# Shaping a minibinder against a putative phage metallopeptidase

The target is a putative phage metallopeptidase domain-containing protein from the Patescibacteria group. Its site consists of one face of a helix, the loop that follows, and neighbouring strand residues.

Target sequence: MTKRAAKRAKLEWQRSTDLLTRVCHLVVACDLGYIRANRIFCYESTGAKTRAYARIWGLNRIWQRTLGTEPAYILEVISEKFNKLSLRDRDHILIHELLHIPKNFSGALVPHKRKGGVNEKRVRLLYQQVNKIARQQ

The starting minibinder, 79 residues long: MKKEMLKFLDELEKIVKSLMKEENPDGKKNKKKLSQIVSILVALWGKVSGEELYNVDVSDYSYEEALELIEEIKKKVKE

Here is the predicted structure of the unmutated complex.
């Protein structure tokens, strides 16, 4: 018998400046200039009960109106899973999440299920830009 | 980590200086590109200083002010 039946891992969030720095690099390298980096809030979490490596949250229009604020997004990585990935796979996941941000940066999310939205081919093409810049340096 | 940040800041500085040398640096297209870089600089300032600047209008920055912000971030990285 395990102590897990008596205790459960607690979900915790920590702001991640390293993640924000990587996001900034990707925005430049992938030419995603419509993404306002100063409105992206990056977190690392532990204890999350999800199969995902990362997830993105939009500050929707009614909250923007209520709080008198501009659009914003939270980018979260699940540390236990994300930190075990290669740097290449980490960048693929981050690019994937960033593509959920629409070009009007509205606080809404582009669904990954829709045609013309987030897809793996686009993620690979954008990652090629990151790799290309690193080699030229 | 500090080395990579300084290298990235040098890259951003190069972009800003390149925009200053454009035929119409104050045109809408180039000022929009400048504001995109400034949004990144504001984010990096929050990282290095621990002081988030969430009420900044990134469109109000001049090229000279963006370059000054880059230098201020570099100073913080080196502290």

All structures and changes in binding here are computed, and none has been checked by experiment. Each variant is compared with its parent, the best design so far. Mutations are always in the binder, and target residues are identified as such.

## The face against the target helix

What happens to affinity when K7->R, L44->K and K47->R are introduced together?

Result: Predicted affinity falls sharply. In the parent, K47 forms a salt bridge with target D18 and a hydrogen bond with target T17, while K7 and L44 only graze the target. The variant has no reliable docked position. A charge at 44, beside the nonpolar target C24, may be costly, but the three effects cannot be separated.

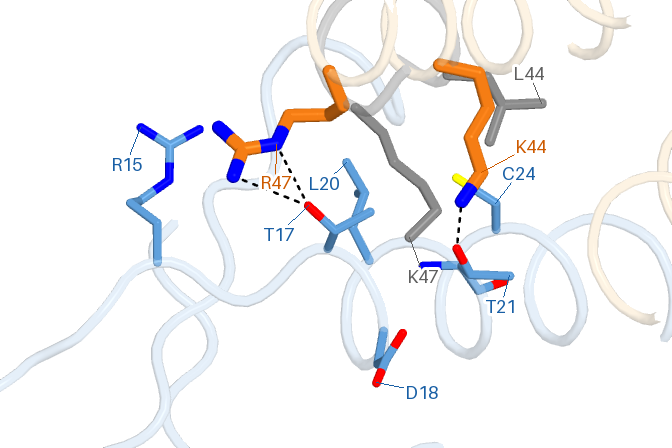
K47->R and L44->K near target T17, D18 and C24, with old side chains gray, new ones orange and target residues blue. Here and below, any dashes link polar atoms that lie close in one sampled model; a bond that most other predictions lack is treated as absent in the text.

Is the binder worse than its parent after A43->G?

Result: Yes, it is predicted to bind far worse. A43, in the binder's second helix, rests against target L20 and A37; with glycine, no convincing complex emerges. Losing the methyl group probably leaves a gap and loosens the helix.

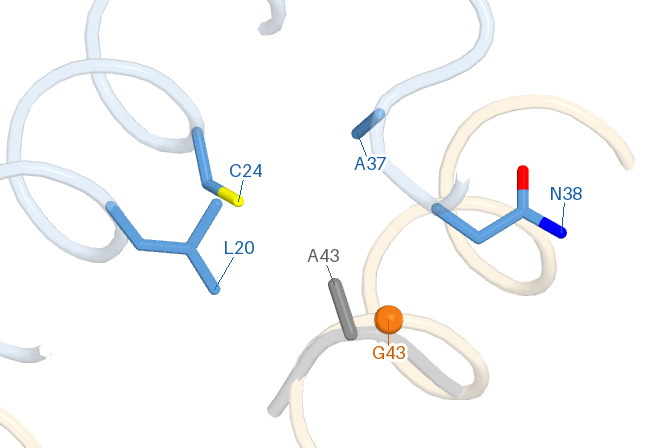
A43->G near target L20 and A37.

Would M1->H be a step backward?

Result: No, the prediction is more like standing still. Neither side chain keeps a lasting contact with the target.

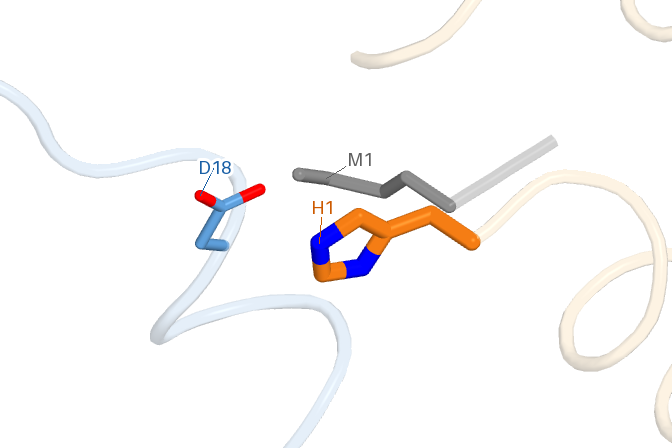
M1->H near target D18.

Would we expect the M5->K variant to bind less well than the parent?

Result: Yes, weaker binding is expected. M5 only brushes target T21, yet the lysine variant cannot be placed with confidence. So light a contact does not explain the loss.

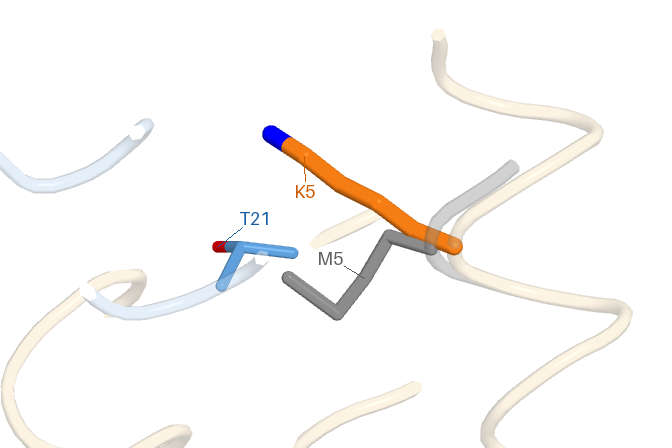
M5->K near target T21.

## The target loop and neighbouring strand

What does Q36->H do to affinity?

Result: Predicted affinity rises. Q36 lies against target G33 and hydrogen-bonds to its backbone. Histidine keeps both contacts and adds a bond to the backbone of target I35, so a broader hold on this patch probably helps. H36 is carried forward.

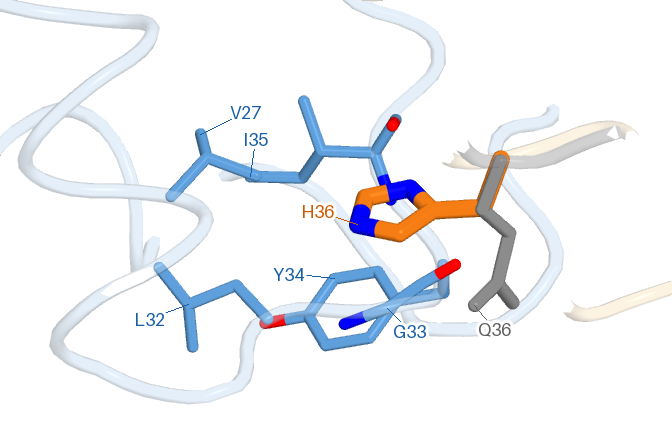
Q36->H near target G33 and I35.

Does Y54->A leave a worse binder than the parent?

Result: No, modelled binding improves. The tyrosine, in a binder loop, has no stable target contact, whereas alanine touches target F41 and hydrogen-bonds through its backbone to target N38. The smaller residue may let the loop settle closer. This variant becomes the parent.

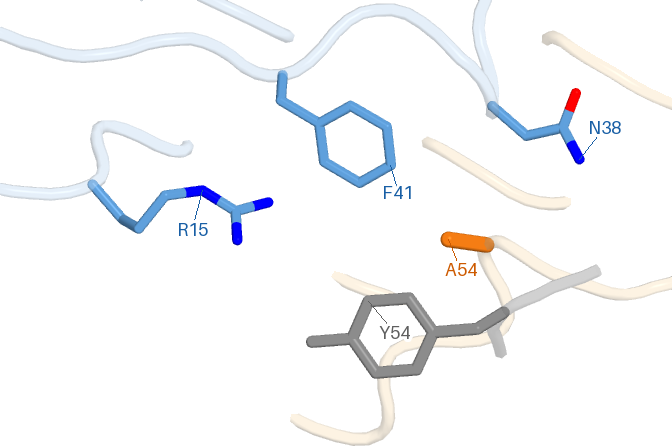
Y54->A near target N38 and F41.

## Along the target helix

Would combining K7->S, I40->V and K47->A set the binder back?

Result: No, it is a predicted step forward. S7 has no persistent contact. V40 keeps isoleucine's contacts with target C24 and A37 and adds target V28. A47 still touches target T17 but gives up target T21 and the salt bridge to target D18. Elsewhere, M5 meets target T21 and L12 meets target V28, while A54 leaves target F41. Closer nonpolar packing may explain the gain, though no single mutation can be credited. All three are kept.

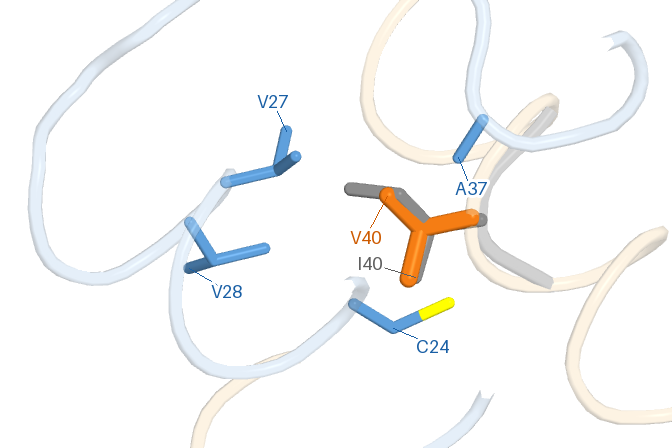
I40->V near target C24, V28 and A37.

Should we anticipate weaker binding from A47->L?

Result: No, comparable binding is anticipated. Leucine reaches beyond target T17 to target L20 and T21, but A43 and M5 lose their contacts with those two residues. The exchange appears to cancel out, and A47 stays.

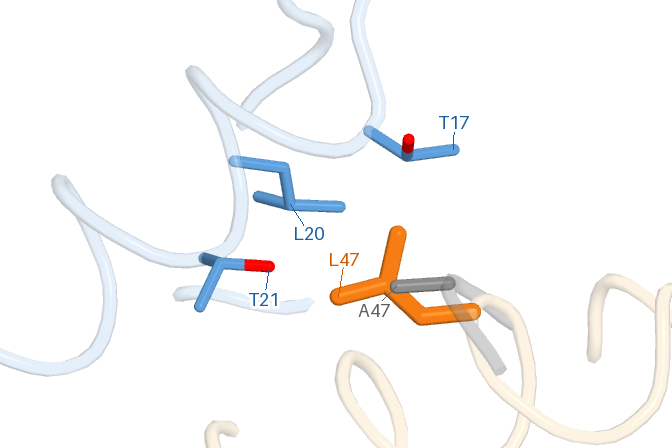
A47->L near target T17, L20 and T21.

How does affinity respond to F8->H, E11->D and L44->M?

Result: Computed affinity falls. F8, in the binder's first helix, spans target C24, H25 and V28; histidine keeps only target H25, albeit with a hydrogen bond. D11 loses a marginal contact, and M44 touches target C24 as leucine does. Reduced nonpolar coverage is a plausible cause, despite new polar contacts elsewhere.

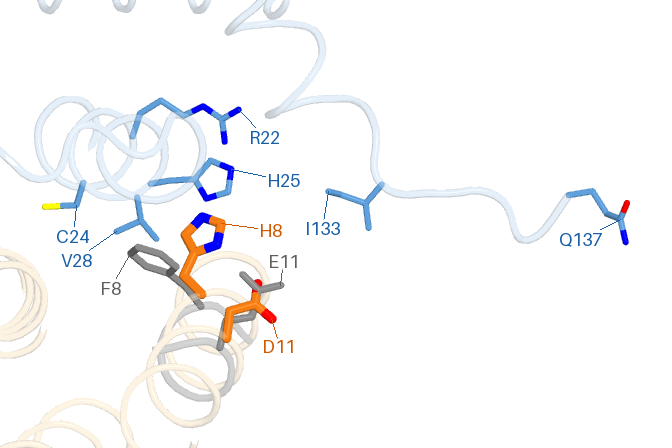
F8->H and E11->D near target C24, H25, V28 and I133.

Is the binder worse with F8->I alone?

Result: Yes, it is predicted to bind worse. Isoleucine retains target H25 but loses target C24 and V28. Its side chain, branched close to the backbone, seems poorly shaped for this surface, and a new salt bridge from E4 to target R22 does not make up the difference.

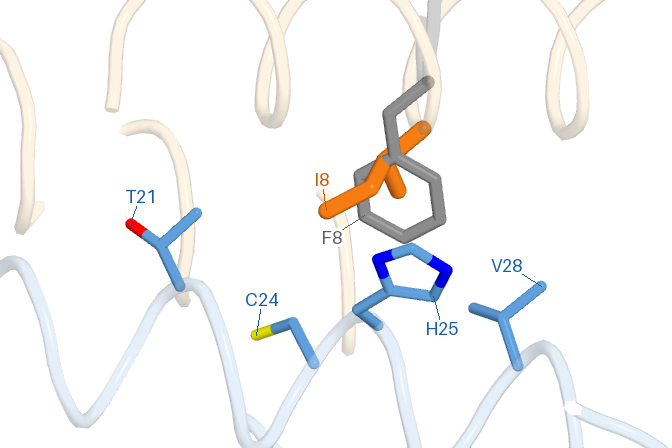
F8->I near target C24, H25 and V28.

## Where the target helix meets the loop

Would S39->F be a step backward?

Result: Yes, modelled binding worsens. S39 hydrogen-bonds to the backbone of target A37 and shares a backbone-to-backbone bond with target N38. Phenylalanine still leans on target R36 but loses both bonds, suggesting that its bulk holds the loop away.

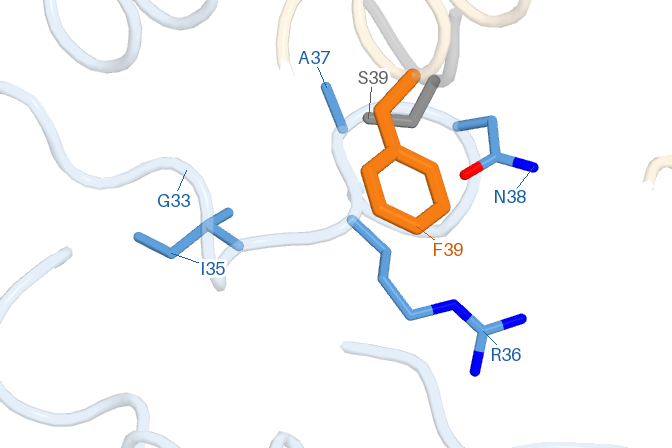
S39->F near target R36, A37 and N38.

Would we expect the variant with M5->Y, F8->M and H36->Y to bind less well?

Result: Yes, much weaker binding is expected. Y5 adds a hydrogen bond to target T21, but M8 loses target V28. Y36 touches target G33 and Y34 without either of histidine's bonds to the loop backbone. How the damage divides among them is unknown.

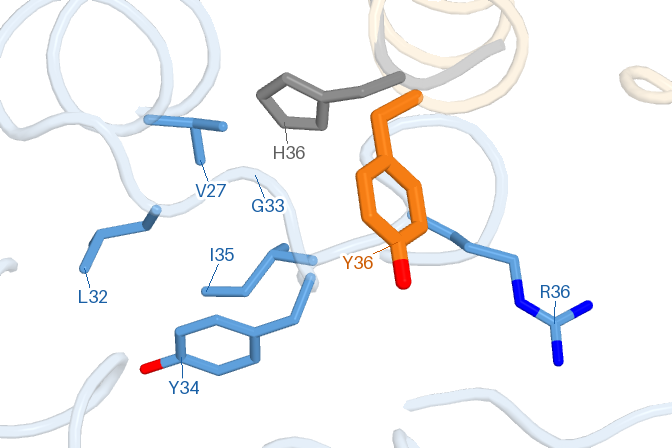
H36->Y near target G33, Y34 and I35.

What happens to affinity with S39->P?

Result: Predicted affinity holds steady. Proline preserves the contact with target R36 and the backbone bond with target N38, although the bond to target A37 and both H36 hydrogen bonds disappear. Compactness may matter more here than serine's hydroxyl. The parent keeps S39.

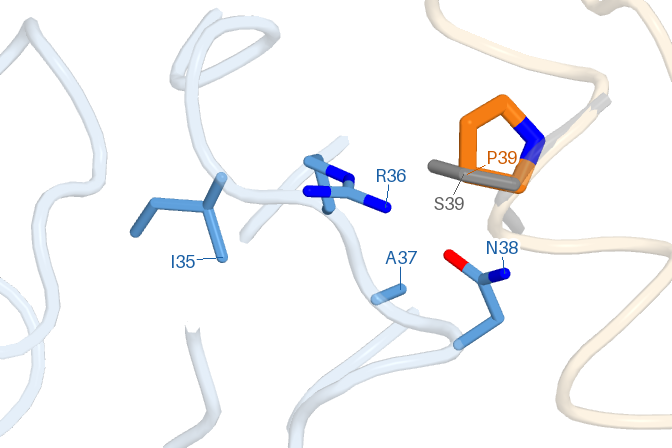
S39->P near target R36, A37 and N38.

Is the binder worse than its parent after H36->M?

Result: No, it is predicted to bind better. Methionine gives up histidine's two hydrogen bonds, stays against target G33 and reaches target V27 and V28. Nearby, K32 settles against target G33 and Y34, and K33 forms a salt bridge with target D31. Covering two valines with a flexible nonpolar chain, together with these additions, apparently outweighs the lost bonds. M36 is carried forward.

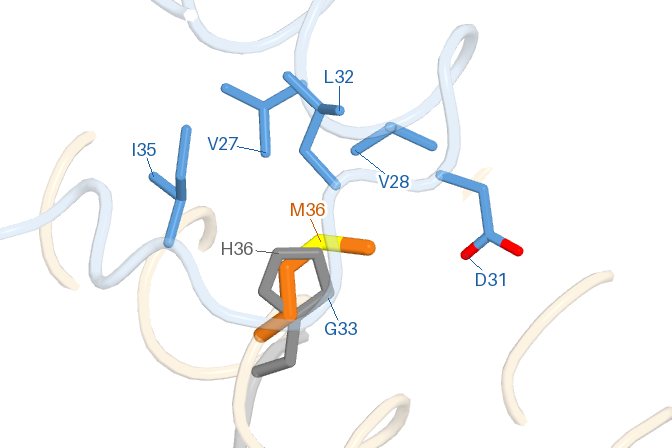
H36->M near target V27, V28 and G33.

Would V42->I set the binder back?

Result: No, predicted binding is about the same. Both residues rest on target N38, and the extra carbon finds no new partner. V42 stays.

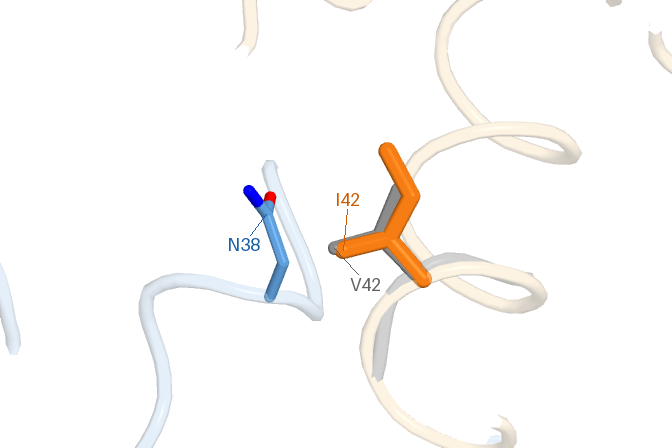
V42->I near target N38.

Should we anticipate weaker binding from M36->I, S39->E and V58->I?

Result: Yes, the prediction is for weaker binding. I36 loses target V27 and V28. E39 gains a salt bridge with target R36 and still hydrogen-bonds to target N38, but no longer backbone to backbone. Position 58 has little contact either way. The changes at 36 or 39 could each be responsible.

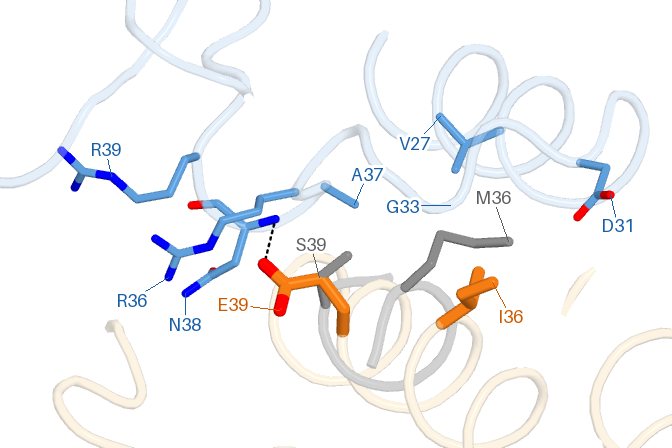
S39->E and M36->I near target V27, G33, R36 and N38.

## Around target V28

What does I37->L do to affinity?

Result: Computed affinity holds steady. I37 has no regular partner, whereas leucine reaches target V28, and M36 and A43 also gain contacts. These additions bring no evident benefit, so I37 stays.

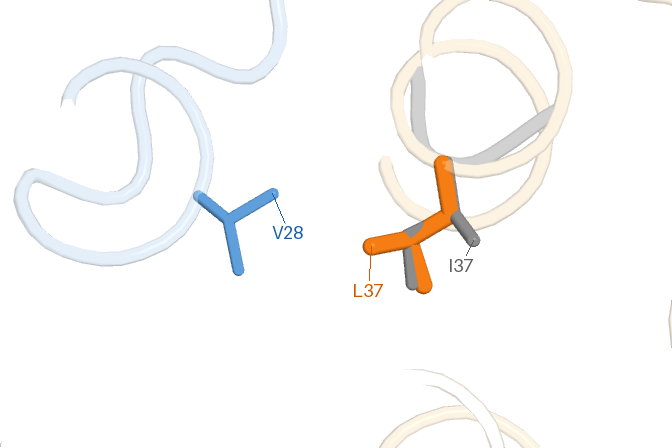
I37->L near target V28.

Does F8->L leave a worse binder than the parent?

Result: No, it is predicted to bind about as well. Leucine keeps target C24 and H25 and loses target V28. Since isoleucine loses target C24 too and fares worse, reaching that cysteine may be what separates the two. F8 is retained.

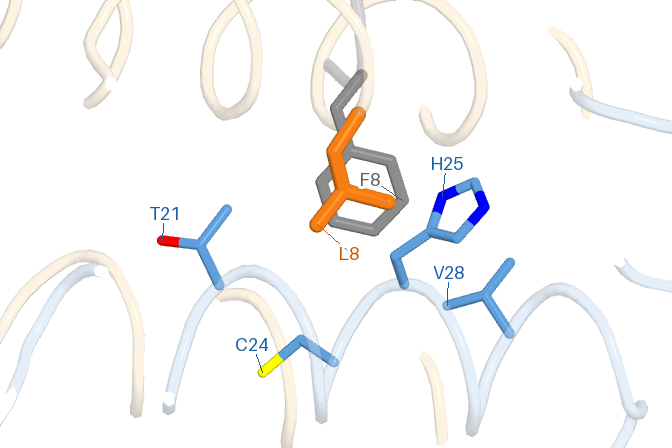
F8->L near target C24, H25 and V28.

## The whole interface

The best design carries K7->S, Q36->M, I40->V, K47->A and Y54->A. It is predicted to bind far better than the starting design, with a confidently modelled interface.

Its sequence: MKKEMLSFLDELEKIVKSLMKEENPDGKKNKKKLSMIVSVLVALWGAVSGEELANVDVSDYSYEEALELIEEIKKKVKE

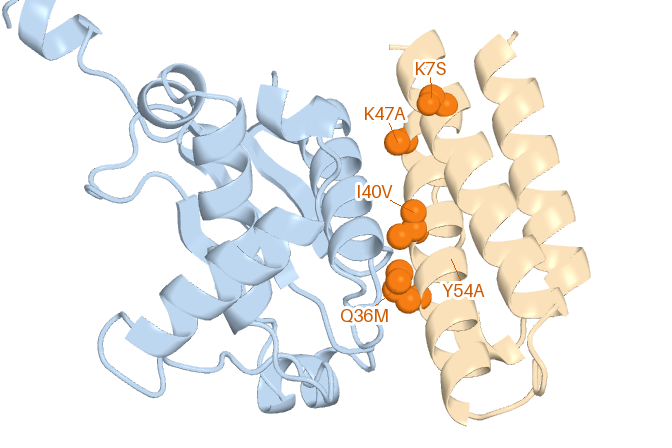
The final complex, with the target pale blue, the binder pale orange and side chains that differ from the start as orange spheres.

So what does this target want? The predictions favor a nonpolar face against its helix. Binder F8, L12, M36, V40 and L44 together cover target C24, V27 and V28. Position 8 suits phenylalanine or leucine, and position 36 does best with methionine among the residues tried. Position 47 accepts alanine or leucine and can do without a salt bridge.

Along the target loop, the predictions favor small binder residues: serine or proline at 39, preserving the backbone bond to target N38, and alanine at 43 and 54. Charges sit at the edges, where K33 pairs with target D31 and E52 with target R15.

The predictions argue against glycine at 43, a bulky ring at 39, isoleucine at 8 and lysine at 5, and against assuming that every extra contact raises predicted affinity.